# Reading a Nanobody Interface, Edit by Edit

The target is a plasmid stabilization protein from *Collinsella*.

Target sequence: MAYRVYFANSVLDFIDEHVTSERVFERIEAYRELLESYPYLGAAYDPEYAAAQPPIPCRRLPIPDTPFTMYYAVDDEAQAVNVFYLDFSAANPRYRFRYLD

Starting nanobody: QVQLVESGGGLVQAGGSLRLSCAASGFSGPIVLVYWYRQAPGKEREWVAAISWDSDKTRYADSVKGRFTISRDNAKNTVYLQMNSLKPEDTAVYYCNVLTVSRDLGISEYWGQGTQVTVSA

Folding the sequences together gives this model.
């Protein structure tokens, strides 16, 4: 059973600004597609990680062979995945989730 | 023990064709994505083609669209790259890259050793 996977507008804006390579764009699209079948592919985000608290319970998924990590929430009732944050994997955790709007 | 074996490379004249194979065995989880990459001397590795294992969706870099076709034989766990209308610019070592998913939410990524493709003018 497949989930619908949505990218928040801020994530689309991040991609437009920071992703310039066909290879990296392909990896992001591939992982968006994987989440349709494997919504729990990412690891549950530790809600007690003091340096960076997410706005909602979420999962994190580093995208292999790219510098980016995807953050998303799963809604099993709606059969949906909301990818609400994308950022450089090496970014300072203190600024994580600071530009969600 | 995971093994990826590429084959089918060689020397061919411009305008010719080659078919690359990537035979995969020993994986501890289902294959979900397979890529072909290539790397020419002095250049960065570039993506060539991708296939999503279950959906058979394929994607191609702009430089190879219409000339290359990625396909798979699920029974043999083998992926192919049919390369037509070859150009000297296609000269590179071609690598297959296989991604699997584990039950413990892991992506495992495997690379082949590469196969040389040389296209003479």
């Amino acid at each position: 059973m497949a989930y619908r996977v949505y990218f928040a507008n801020s994530v689309l804006d991040f991609i437009d600004e920071h992703v310039t390579s066909e290879r990296v764009f392909e990896r992001i699209e591939a992982y968006r597609e994987l989440l349709e079948s494997y919504p729990y592919l990412g690891a549950a985000y530790d809600p007690e990680y003091a340096a960076a608290q997410p706005p909602i319970p979420c999962r994190r998924l580093p995208i292999p062979d790219t510098p980016f990590t995807m953050y998303y929430a799963v809604d099993d009732e709606a059969q949906a995945v909301n990818v609400f944050y994308l950022d450089f994997s090496a970014a300072n955790p203190r600024y994580r989730f600071r530009y969600l709007d | 023990q995971v093994q990826l074996v590429e084959s089918g490379g060689g020397l061919v004249q411009a305008g010719g064709s080659l078919r690359l194979s990537c035979a995969a065995s020993g994986f501890s989880g289902p294959i979900v994505l397979v890529y072909w990459y290539r790397q020419a001397p002095g250049k960065e590795r570039e993506w060539v083609a991708a296939i999503s294992w279950d959906s058979d969706k394929t994607r191609y870099a702009d430089s190879v669209k219409g000339r290359f076709t990625i396909s798979r034989d699920n029974a043999k766990n083998t992926v192919y790259l049919q390369m037509n209308s070859l150009k000297p610019e296609d000269t590179a070592v071609y690598y297959c890259n296989v991604l699997t998913v584990s039950r413990d939410l892991g992506i495992s990524e495997y690379w082949g050793q590469g196969t040389q493709v040389t296209v003479s003018a």

Every structure and every effect on binding described here was computed, the effects by a structure prediction model scoring the interface; none was measured.

## 1. Y35F/L105E

The first mutant paired Y35F in CDR1 with L105E in CDR3, and it ranked level with the incumbent, here the starting design, which stayed in place. The binder's Y35 had packed against the target's E26 and R27; F35 rested on A30 instead. L105 had packed against the target's Y40, and E105 found no lasting partner. The binder's E109 gained a hydrogen bond to Y31 and packing against P64, while A50 lost its packing on E26 and S55 its hydrogen bond to E33. These gains and losses may have offset each other.

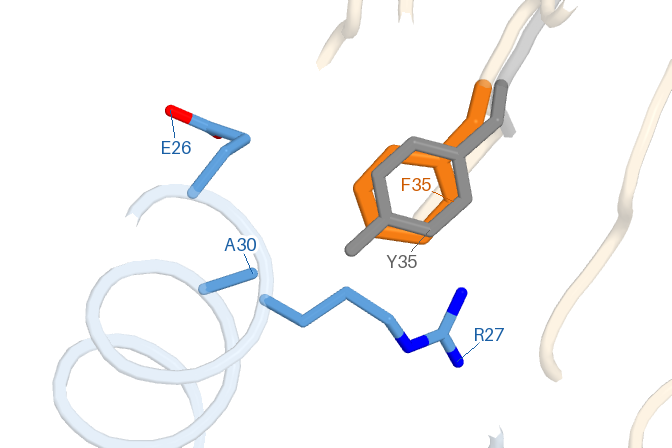
Close-up of the Y35F edit, with the old side chain in gray, the new one in orange and the target's E26, R27 and A30 in blue. Only one of the repeated predictions is pictured each time, with dashes for its possible hydrogen bonds; the text follows the consensus of the predictions, so the two can differ.

## 2. N97I/V101T

This mutant carried two CDR3 edits, N97I and V101T, and ranked far below the incumbent, which was kept. In the incumbent, N97 hydrogen-bonded to the target's R27, and V101 packed against Y38 and L41. With both edits in place, the model no longer gave a placement that could be trusted, so no new contacts can be read. Isoleucine's side chain cannot form the hydrogen bond that asparagine made, which may have contributed, but the two edits were not separated.

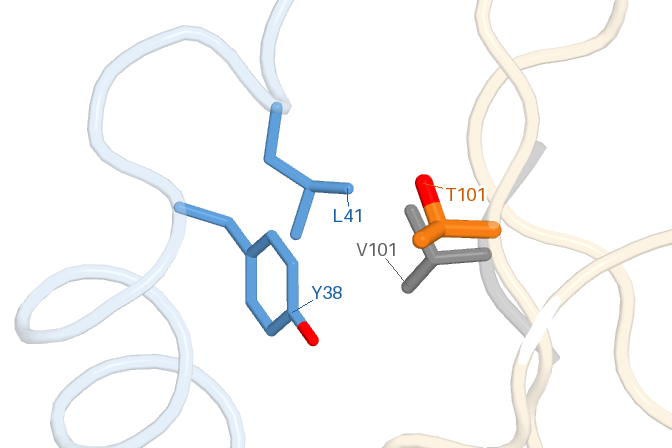
Close-up of the V101T edit, with the target's Y38 and L41.

## 3. E109K

A single CDR3 edit, E109K, scored far below the incumbent, and the design went forward unchanged. E109 had formed a salt bridge with the target's R27. Lysine reverses the charge at that position, so the likely reason is that attraction to R27 became repulsion. The model did not arrive at a dependable pose for the mutant, so the fate of the neighboring contacts is unknown.

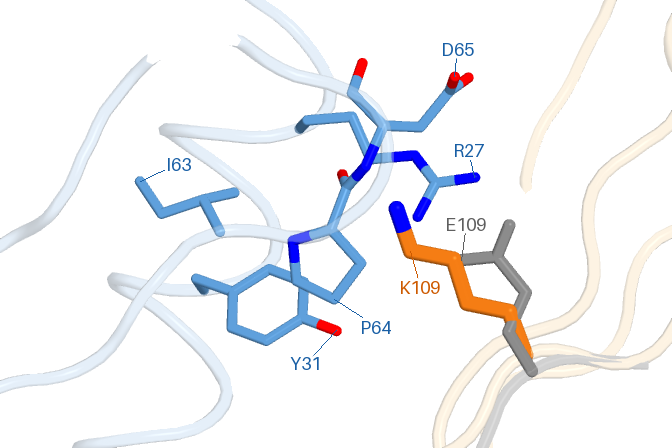
Close-up of the E109K edit, laid onto the earlier design's pose, with the target's R27, Y31, I63, P64 and D65.

## 4. P30E/A50T/K57R

Three edits came together here, P30E in CDR1 with A50T and K57R in CDR2, and the mutant ranked above the incumbent, so it became the new one. P30 had made only slight contact with the target's Y38; E30 hydrogen-bonded to it. T50 kept alanine's packing against E26 and added a hydrogen bond. K57 had scarcely met E33, whereas R57 packed against it and formed salt bridges with E33 and E36, despite lying near the positive R32. Y35 also gained packing on A30. A better match to the target's acidic residues probably helped, but the trial cannot say which edit mattered most.

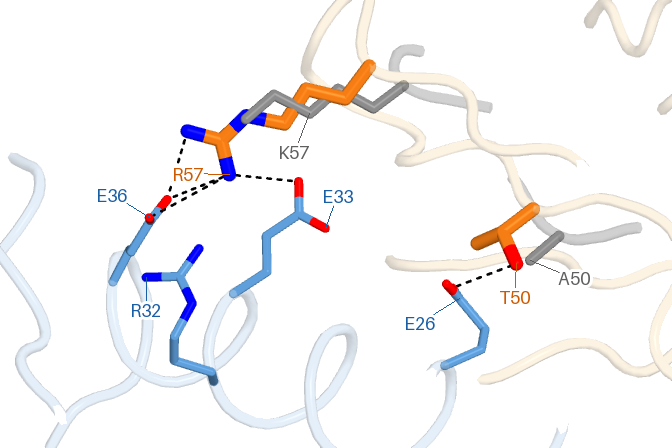
Close-up of the K57R and A50T edits, with the target's E26, R32, E33 and E36.

## 5. E30P/L33Y

Both edits in this mutant, E30P and L33Y, fell in CDR1, and it ranked below the incumbent, which held its place. P30 lost the hydrogen bond that E30 had made to the target's Y38. Y33 kept leucine's packing against A30 and L34 and added hydrogen bonds to E33 and to the backbone of A30. Elsewhere, S52 lost its hydrogen bond to E33, R57 its packing on E33, and Y35 its packing on A30, while D62 gained packing on E22. The bulkier tyrosine may have disturbed its neighbors, though the proline could share the blame.

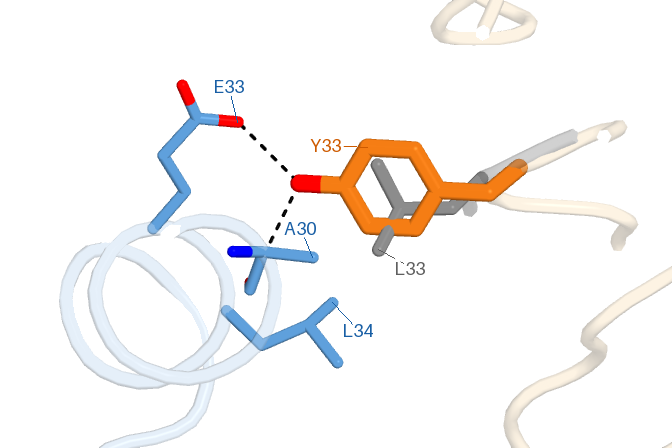
Close-up of the L33Y edit, with the target's A30, E33 and L34.

## 6. R57G/R59S

R57G and R59S, both in CDR2, together ranked far below the incumbent, and neither was carried forward. R57 had formed salt bridges with the target's E33 and E36. R59 had formed them with E26 and E33 while also packing against E26 and E29. Glycine and serine carry no charge, so the loss of both arginines opposite an acidic surface is the probable cause. No reliable pose emerged, and the pair does not show how the damage was divided.

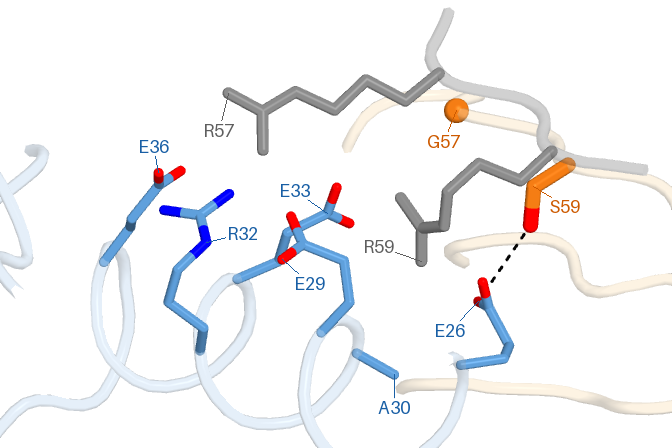
Close-up of the R59S and R57G edits, with the target's E26, E29, A30, R32, E33 and E36.

## 7. S52N/R59F

Another CDR2 pair, S52N and R59F, scored far below the incumbent, which remained the design to beat. S52 had hydrogen-bonded to the target's E33; N52 made only passing contact with A30, E33 and L34. F59 packed against E26, E29 and E33, but the salt bridges from R59 to E26 and E33 were gone. L33 gained packing on Y31 and D54 a hydrogen bond to Y38, while Y35 lost its packing on A30. Phenylalanine can fill space beside glutamates but cannot balance their charge, a plausible reason for the drop. This mutant alone does not separate the two edits.

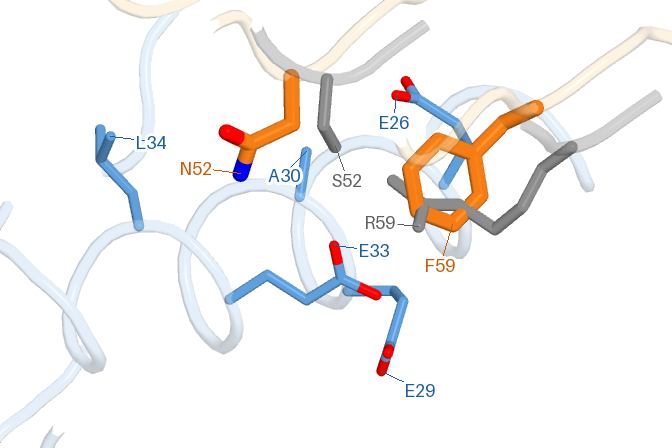
Close-up of the R59F and S52N edits, with the target's E26, E29, A30, E33 and L34.

## 8. S52N

S52N on its own ranked about the same as the incumbent, and serine was retained. Both S52 and N52 hydrogen-bonded to the target's E33. Each is a small, polar, uncharged residue, which may be why the exchange cost nothing noticeable. The result also sheds light on the previous mutant: since S52N was neutral alone, R59F probably accounted for most of that fall, unless the two edits interfered with each other.

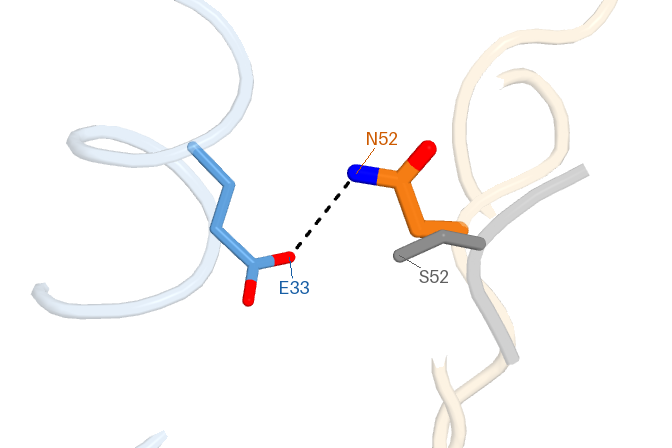
Close-up of the S52N edit, with the target's E33.

## 9. R57S/V101A

With R57S in CDR2 and V101A in CDR3, the mutant ranked below the incumbent, which was retained. R57 had packed against the target's E33 and formed salt bridges with E33 and E36; S57 kept only a hydrogen bond to E33. A101 still packed against Y38, as V101 had, but I107 lost its packing on Y31. Serine's lack of charge may explain part of the drop. The smaller alanine could also have contributed, and the trial leaves the two unseparated.

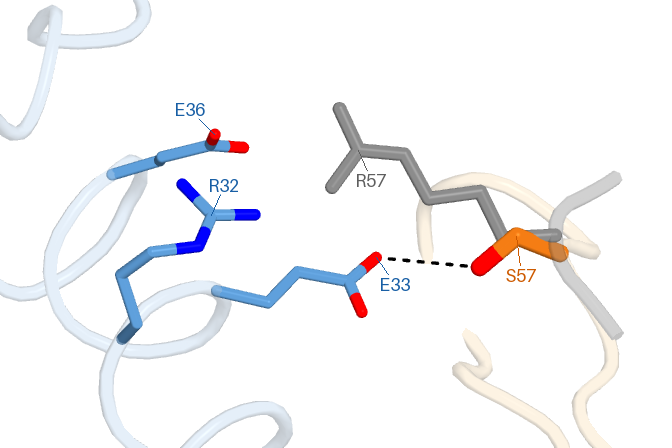
Close-up of the R57S edit, with the target's R32, E33 and E36.

## 10. Y35K

The lone CDR1 edit Y35K placed this mutant far below the incumbent, and tyrosine stayed. Y35 had packed against the target's E26, R27 and A30. Lysine brings a positive charge close to R27, and repulsion there may have outweighed any attraction to E26. The model offered no firm pose for K35, so this reading rests on the incumbent's contacts.

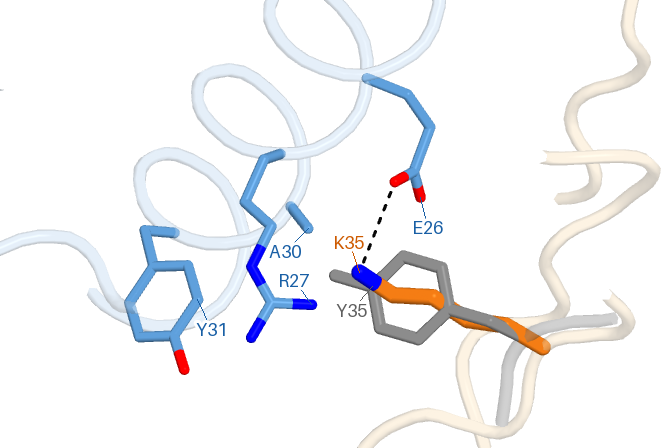
Close-up of the Y35K edit, with the target's E26, R27, A30 and Y31.

## 11. E30P/L33M/T50A

E30P, L33M and T50A were combined in this mutant, which scored below the incumbent and was set aside. Two of the edits restored starting residues. P30 gave up the hydrogen bond to the target's Y38, and A50 kept its packing on E26 but not the hydrogen bond. M33 packed against A30, though not against L34 as L33 had. Y35 lost its packing on A30, and R45 its salt bridge with D65, while D62 gained packing on E22. Fewer polar links to the target may have lowered the ranking, but the share of each edit is unresolved.

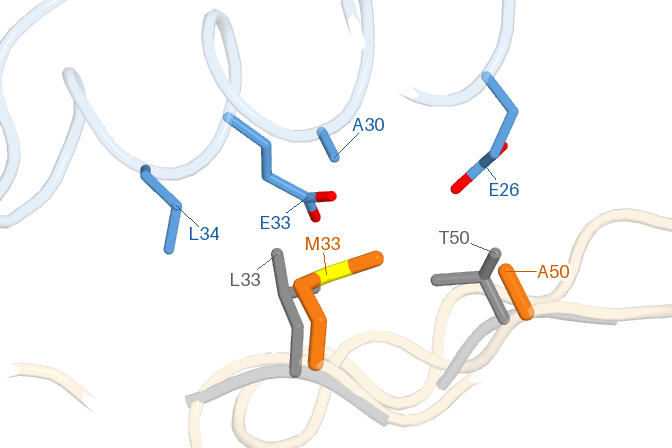
Close-up of the L33M and T50A edits, with the target's E26, A30, E33 and L34.

## 12. Y35L/R59Q

Y35L in CDR1 and R59Q in CDR2 gave a mutant that ranked far below the incumbent, so neither edit was kept. Y35 had packed against the target's E26, R27 and A30, and R59 had formed salt bridges with E26 and E33. Glutamine is polar but uncharged, so it cannot replace those salt bridges, a likely contributor. The predicted pose was too uncertain to show what either new side chain did.

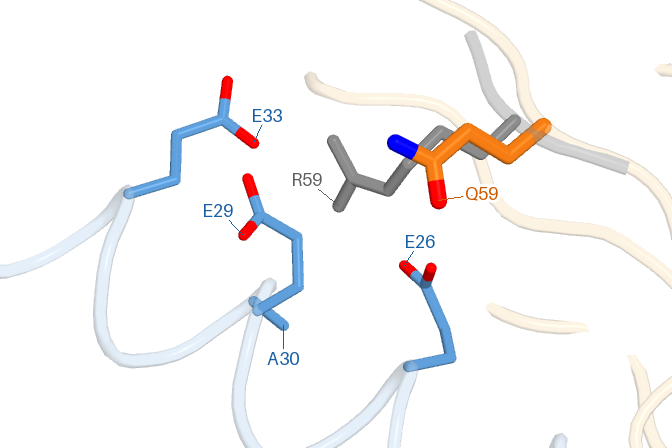
Close-up of the R59Q edit, with the target's E26, E29, A30 and E33.

## 13. R59L

R59L, a single edit in CDR2, dropped far below the incumbent, and arginine kept its place. This mutant tested position 59 by itself. R59 had packed against the target's E26 and E29 and formed salt bridges with E26 and E33. Leucine is greasy and uncharged, a poor substitute beside glutamates, which probably explains the size of the fall. Once more, the model reached no trustworthy pose.

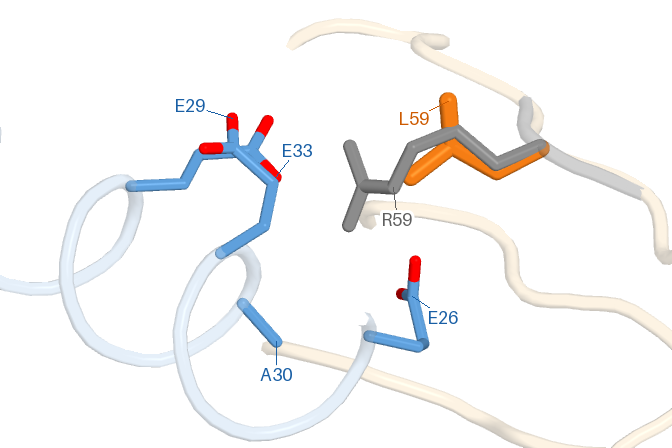
Close-up of the R59L edit, laid onto the earlier design's pose, with the target's E26, E29, A30 and E33.

## 14. R57Y

R57Y, also a lone CDR2 edit, ranked below the incumbent, which stood. Y57 was well occupied: it packed against the target's E26, A30 and E33 and hydrogen-bonded to E26 and to the backbone of A30. It could not, however, replace the salt bridges that R57 had made with E33 and E36. Nearby, S52 lost its hydrogen bond to E33, and R59 lost its salt bridge with E26 and its packing on E29. The missing positive charge is the simplest explanation.

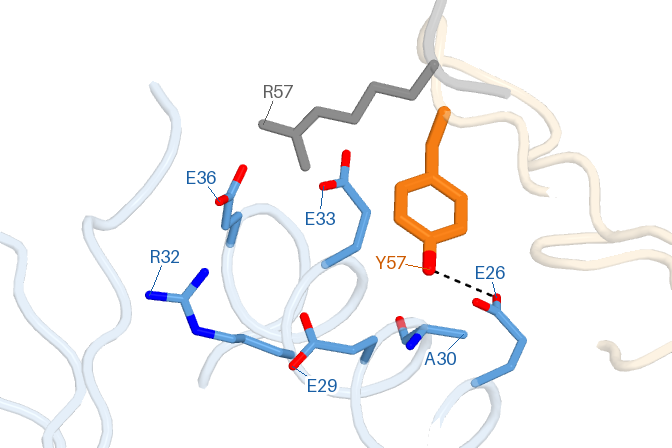
Close-up of the R57Y edit, with the target's E26, E29, A30, R32, E33 and E36.

## 15. Y35L/V101I

Y35L in CDR1 and V101I in CDR3 formed a mutant that ranked above the incumbent and replaced it. L35 packed only against the target's E26, giving up tyrosine's packing on R27 and A30. I101 packed against Y38, just as V101 had. Elsewhere, R59 gained a salt bridge with E29, and I107 gained packing on L34. Those gains may have outweighed the losses at position 35, but the contacts do not show which edit brought the improvement.

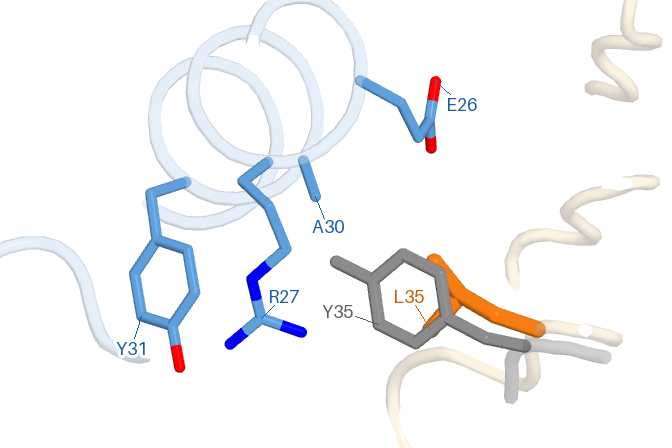
Close-up of the Y35L edit, with the target's E26, R27, A30 and Y31.

## 16. R59G/L99F

R59G in CDR2 and L99F in CDR3 together ranked far below the incumbent, and both were dropped. R59 had now formed salt bridges with the target's E26, E29 and E33, and L99 had packed against Y31. Glycine has neither charge nor reach, so losing the arginine probably did much of the harm. L99F was not tested separately, and the lack of a confident placement leaves its effect unknown.

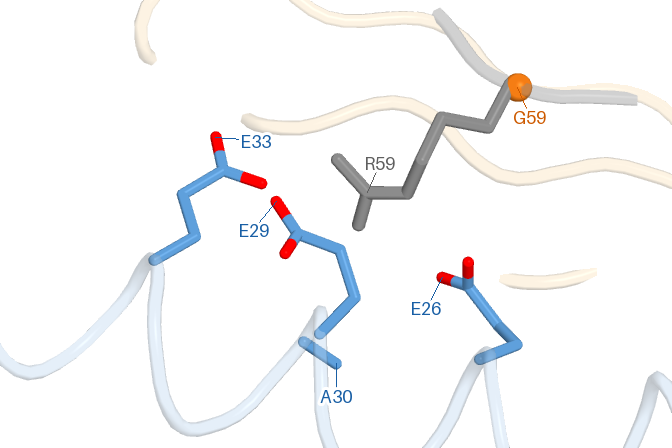
Close-up of the R59G edit, laid onto the earlier design's pose, with the target's E26, E29, A30 and E33.

## 17. L33M

L33M, alone in CDR1, ranked above the incumbent and was carried forward. L33 had packed against the target's A30 and L34; M33 kept both and also packed against E33. In addition, S55 gained a hydrogen bond to E33. Methionine is hydrophobic like leucine but longer and more flexible, which may have let it cover a little more of the surface.

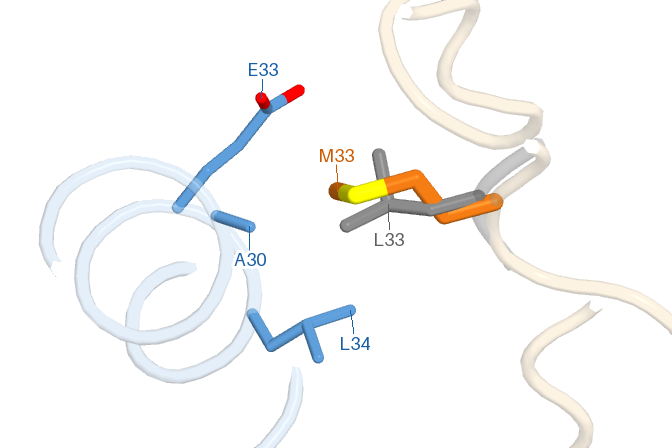
Close-up of the L33M edit, with the target's A30, E33 and L34.

## 18. M33V/D54W

M33V in CDR1 and D54W in CDR2 made a mutant that scored far below the incumbent, which was left as it was. M33 had packed against the target's A30, E33 and L34, while D54 had made only slight contact with S37 and Y38. Valine is shorter than methionine, and tryptophan much bulkier than aspartate, so lost reach or crowding could each be responsible. The edits were not separated, and the pose was too unsure to decide.

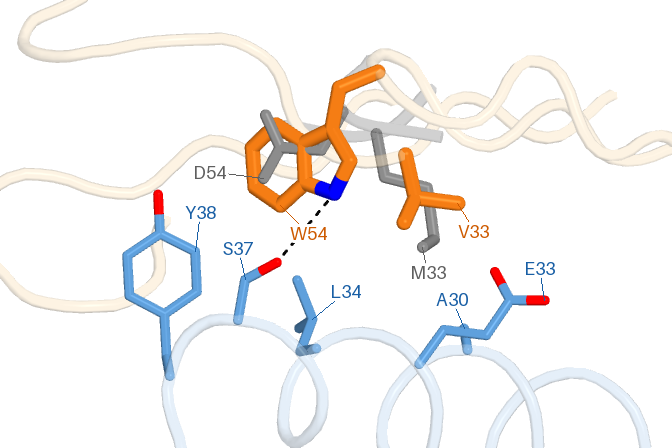
Close-up of the M33V and D54W edits, with the target's A30, E33, L34, S37 and Y38.

## 19. N97E/R57K/R59K

N97E in CDR3 joined R57K and R59K in CDR2, and the mutant ranked below the incumbent, which was kept. K57 retained a salt bridge with the target's E33 but lost the one with E36; K59 retained those with E26 and E33 but lost the one with E29. E97 exchanged a hydrogen bond to R27 for a salt bridge, yet sat near the negative D65. M33 lost its packing on E33, S55 its hydrogen bond to E33, and I107 its packing on Y31. Lysine keeps arginine's charge but here engaged fewer acidic partners, a possible reason for the drop, with N97E's part unresolved.

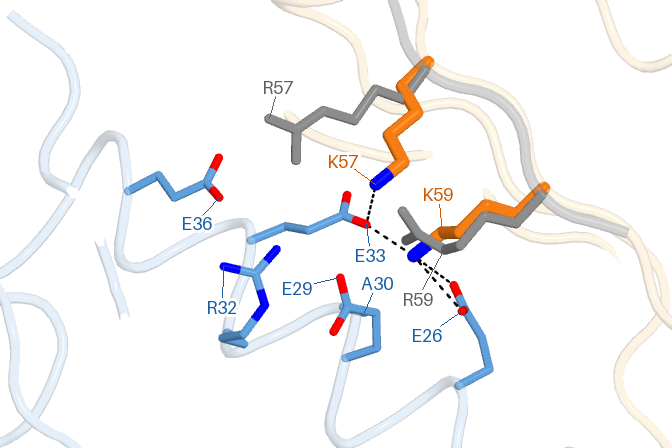
Close-up of the R59K and R57K edits, with the target's E26, E29, A30, R32, E33 and E36.

## The best design

The best design was the L33M mutant, which differs from the start by P30E, L33M, Y35L, A50T, K57R and V101I. It ranked far above the starting nanobody, with a confidently predicted interface.

Final nanobody: QVQLVESGGGLVQAGGSLRLSCAASGFSGEIVMVLWYRQAPGKEREWVATISWDSDRTRYADSVKGRFTISRDNAKNTVYLQMNSLKPEDTAVYYCNVLTISRDLGISEYWGQGTQVTVSA

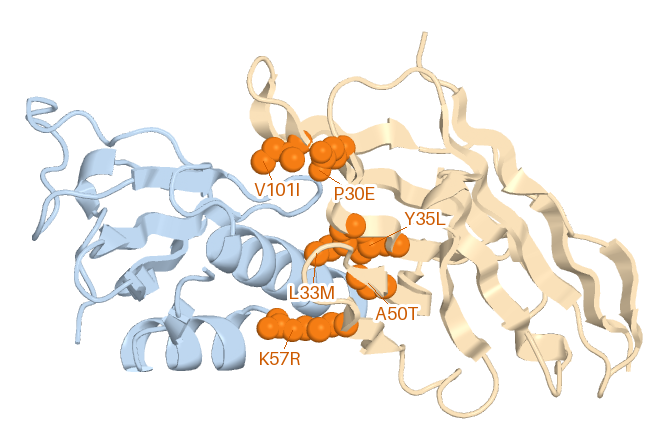
The whole final complex, target in pale blue and binder in pale orange, with the side chains that differ from the start as orange spheres.

## What this target wants from a binder

The predictions favor positive charge in CDR2, facing the target's acidic E26, E29, E33 and E36. Position 59 is the clearest case: leucine alone was far worse, and every mutant with another uncharged residue there also fell far. Position 57 favors arginine too. Tyrosine alone ranked lower, as did the mutants carrying serine, glycine or lysine, though those had companion edits. Position 52 needs only a small polar residue, serine or asparagine.

CDR3 has the opposite task at the target's R27. An acid at 109 is favored, and a lysine there was far worse. Asparagine at 97 is the safer choice, since both mutants that replaced it lost, though never by that edit alone. At 101, a branched hydrophobic residue seems suitable: isoleucine arrived in a winning pair, while alanine and threonine appeared only in losing ones.

In CDR1, methionine at 33 improved on leucine when tested alone in the later background. Its earlier appearance in a weaker mutant came with two reversions, which may have been to blame. Position 35 tolerates an uncharged side chain, with leucine present in the best design, but not lysine. Glutamate at 30 and threonine at 50 entered together with R57, so their separate worth is unproven, although mutants that reversed them ranked lower.

What to avoid, then, is uncharged residues at 59, loss of the arginine at 57, and positive charge at 35 or 109, near R27. Residues such as W47, Y37 and I107 also touch the target in the predicted complex, but they were never edited, so their importance remains an open question.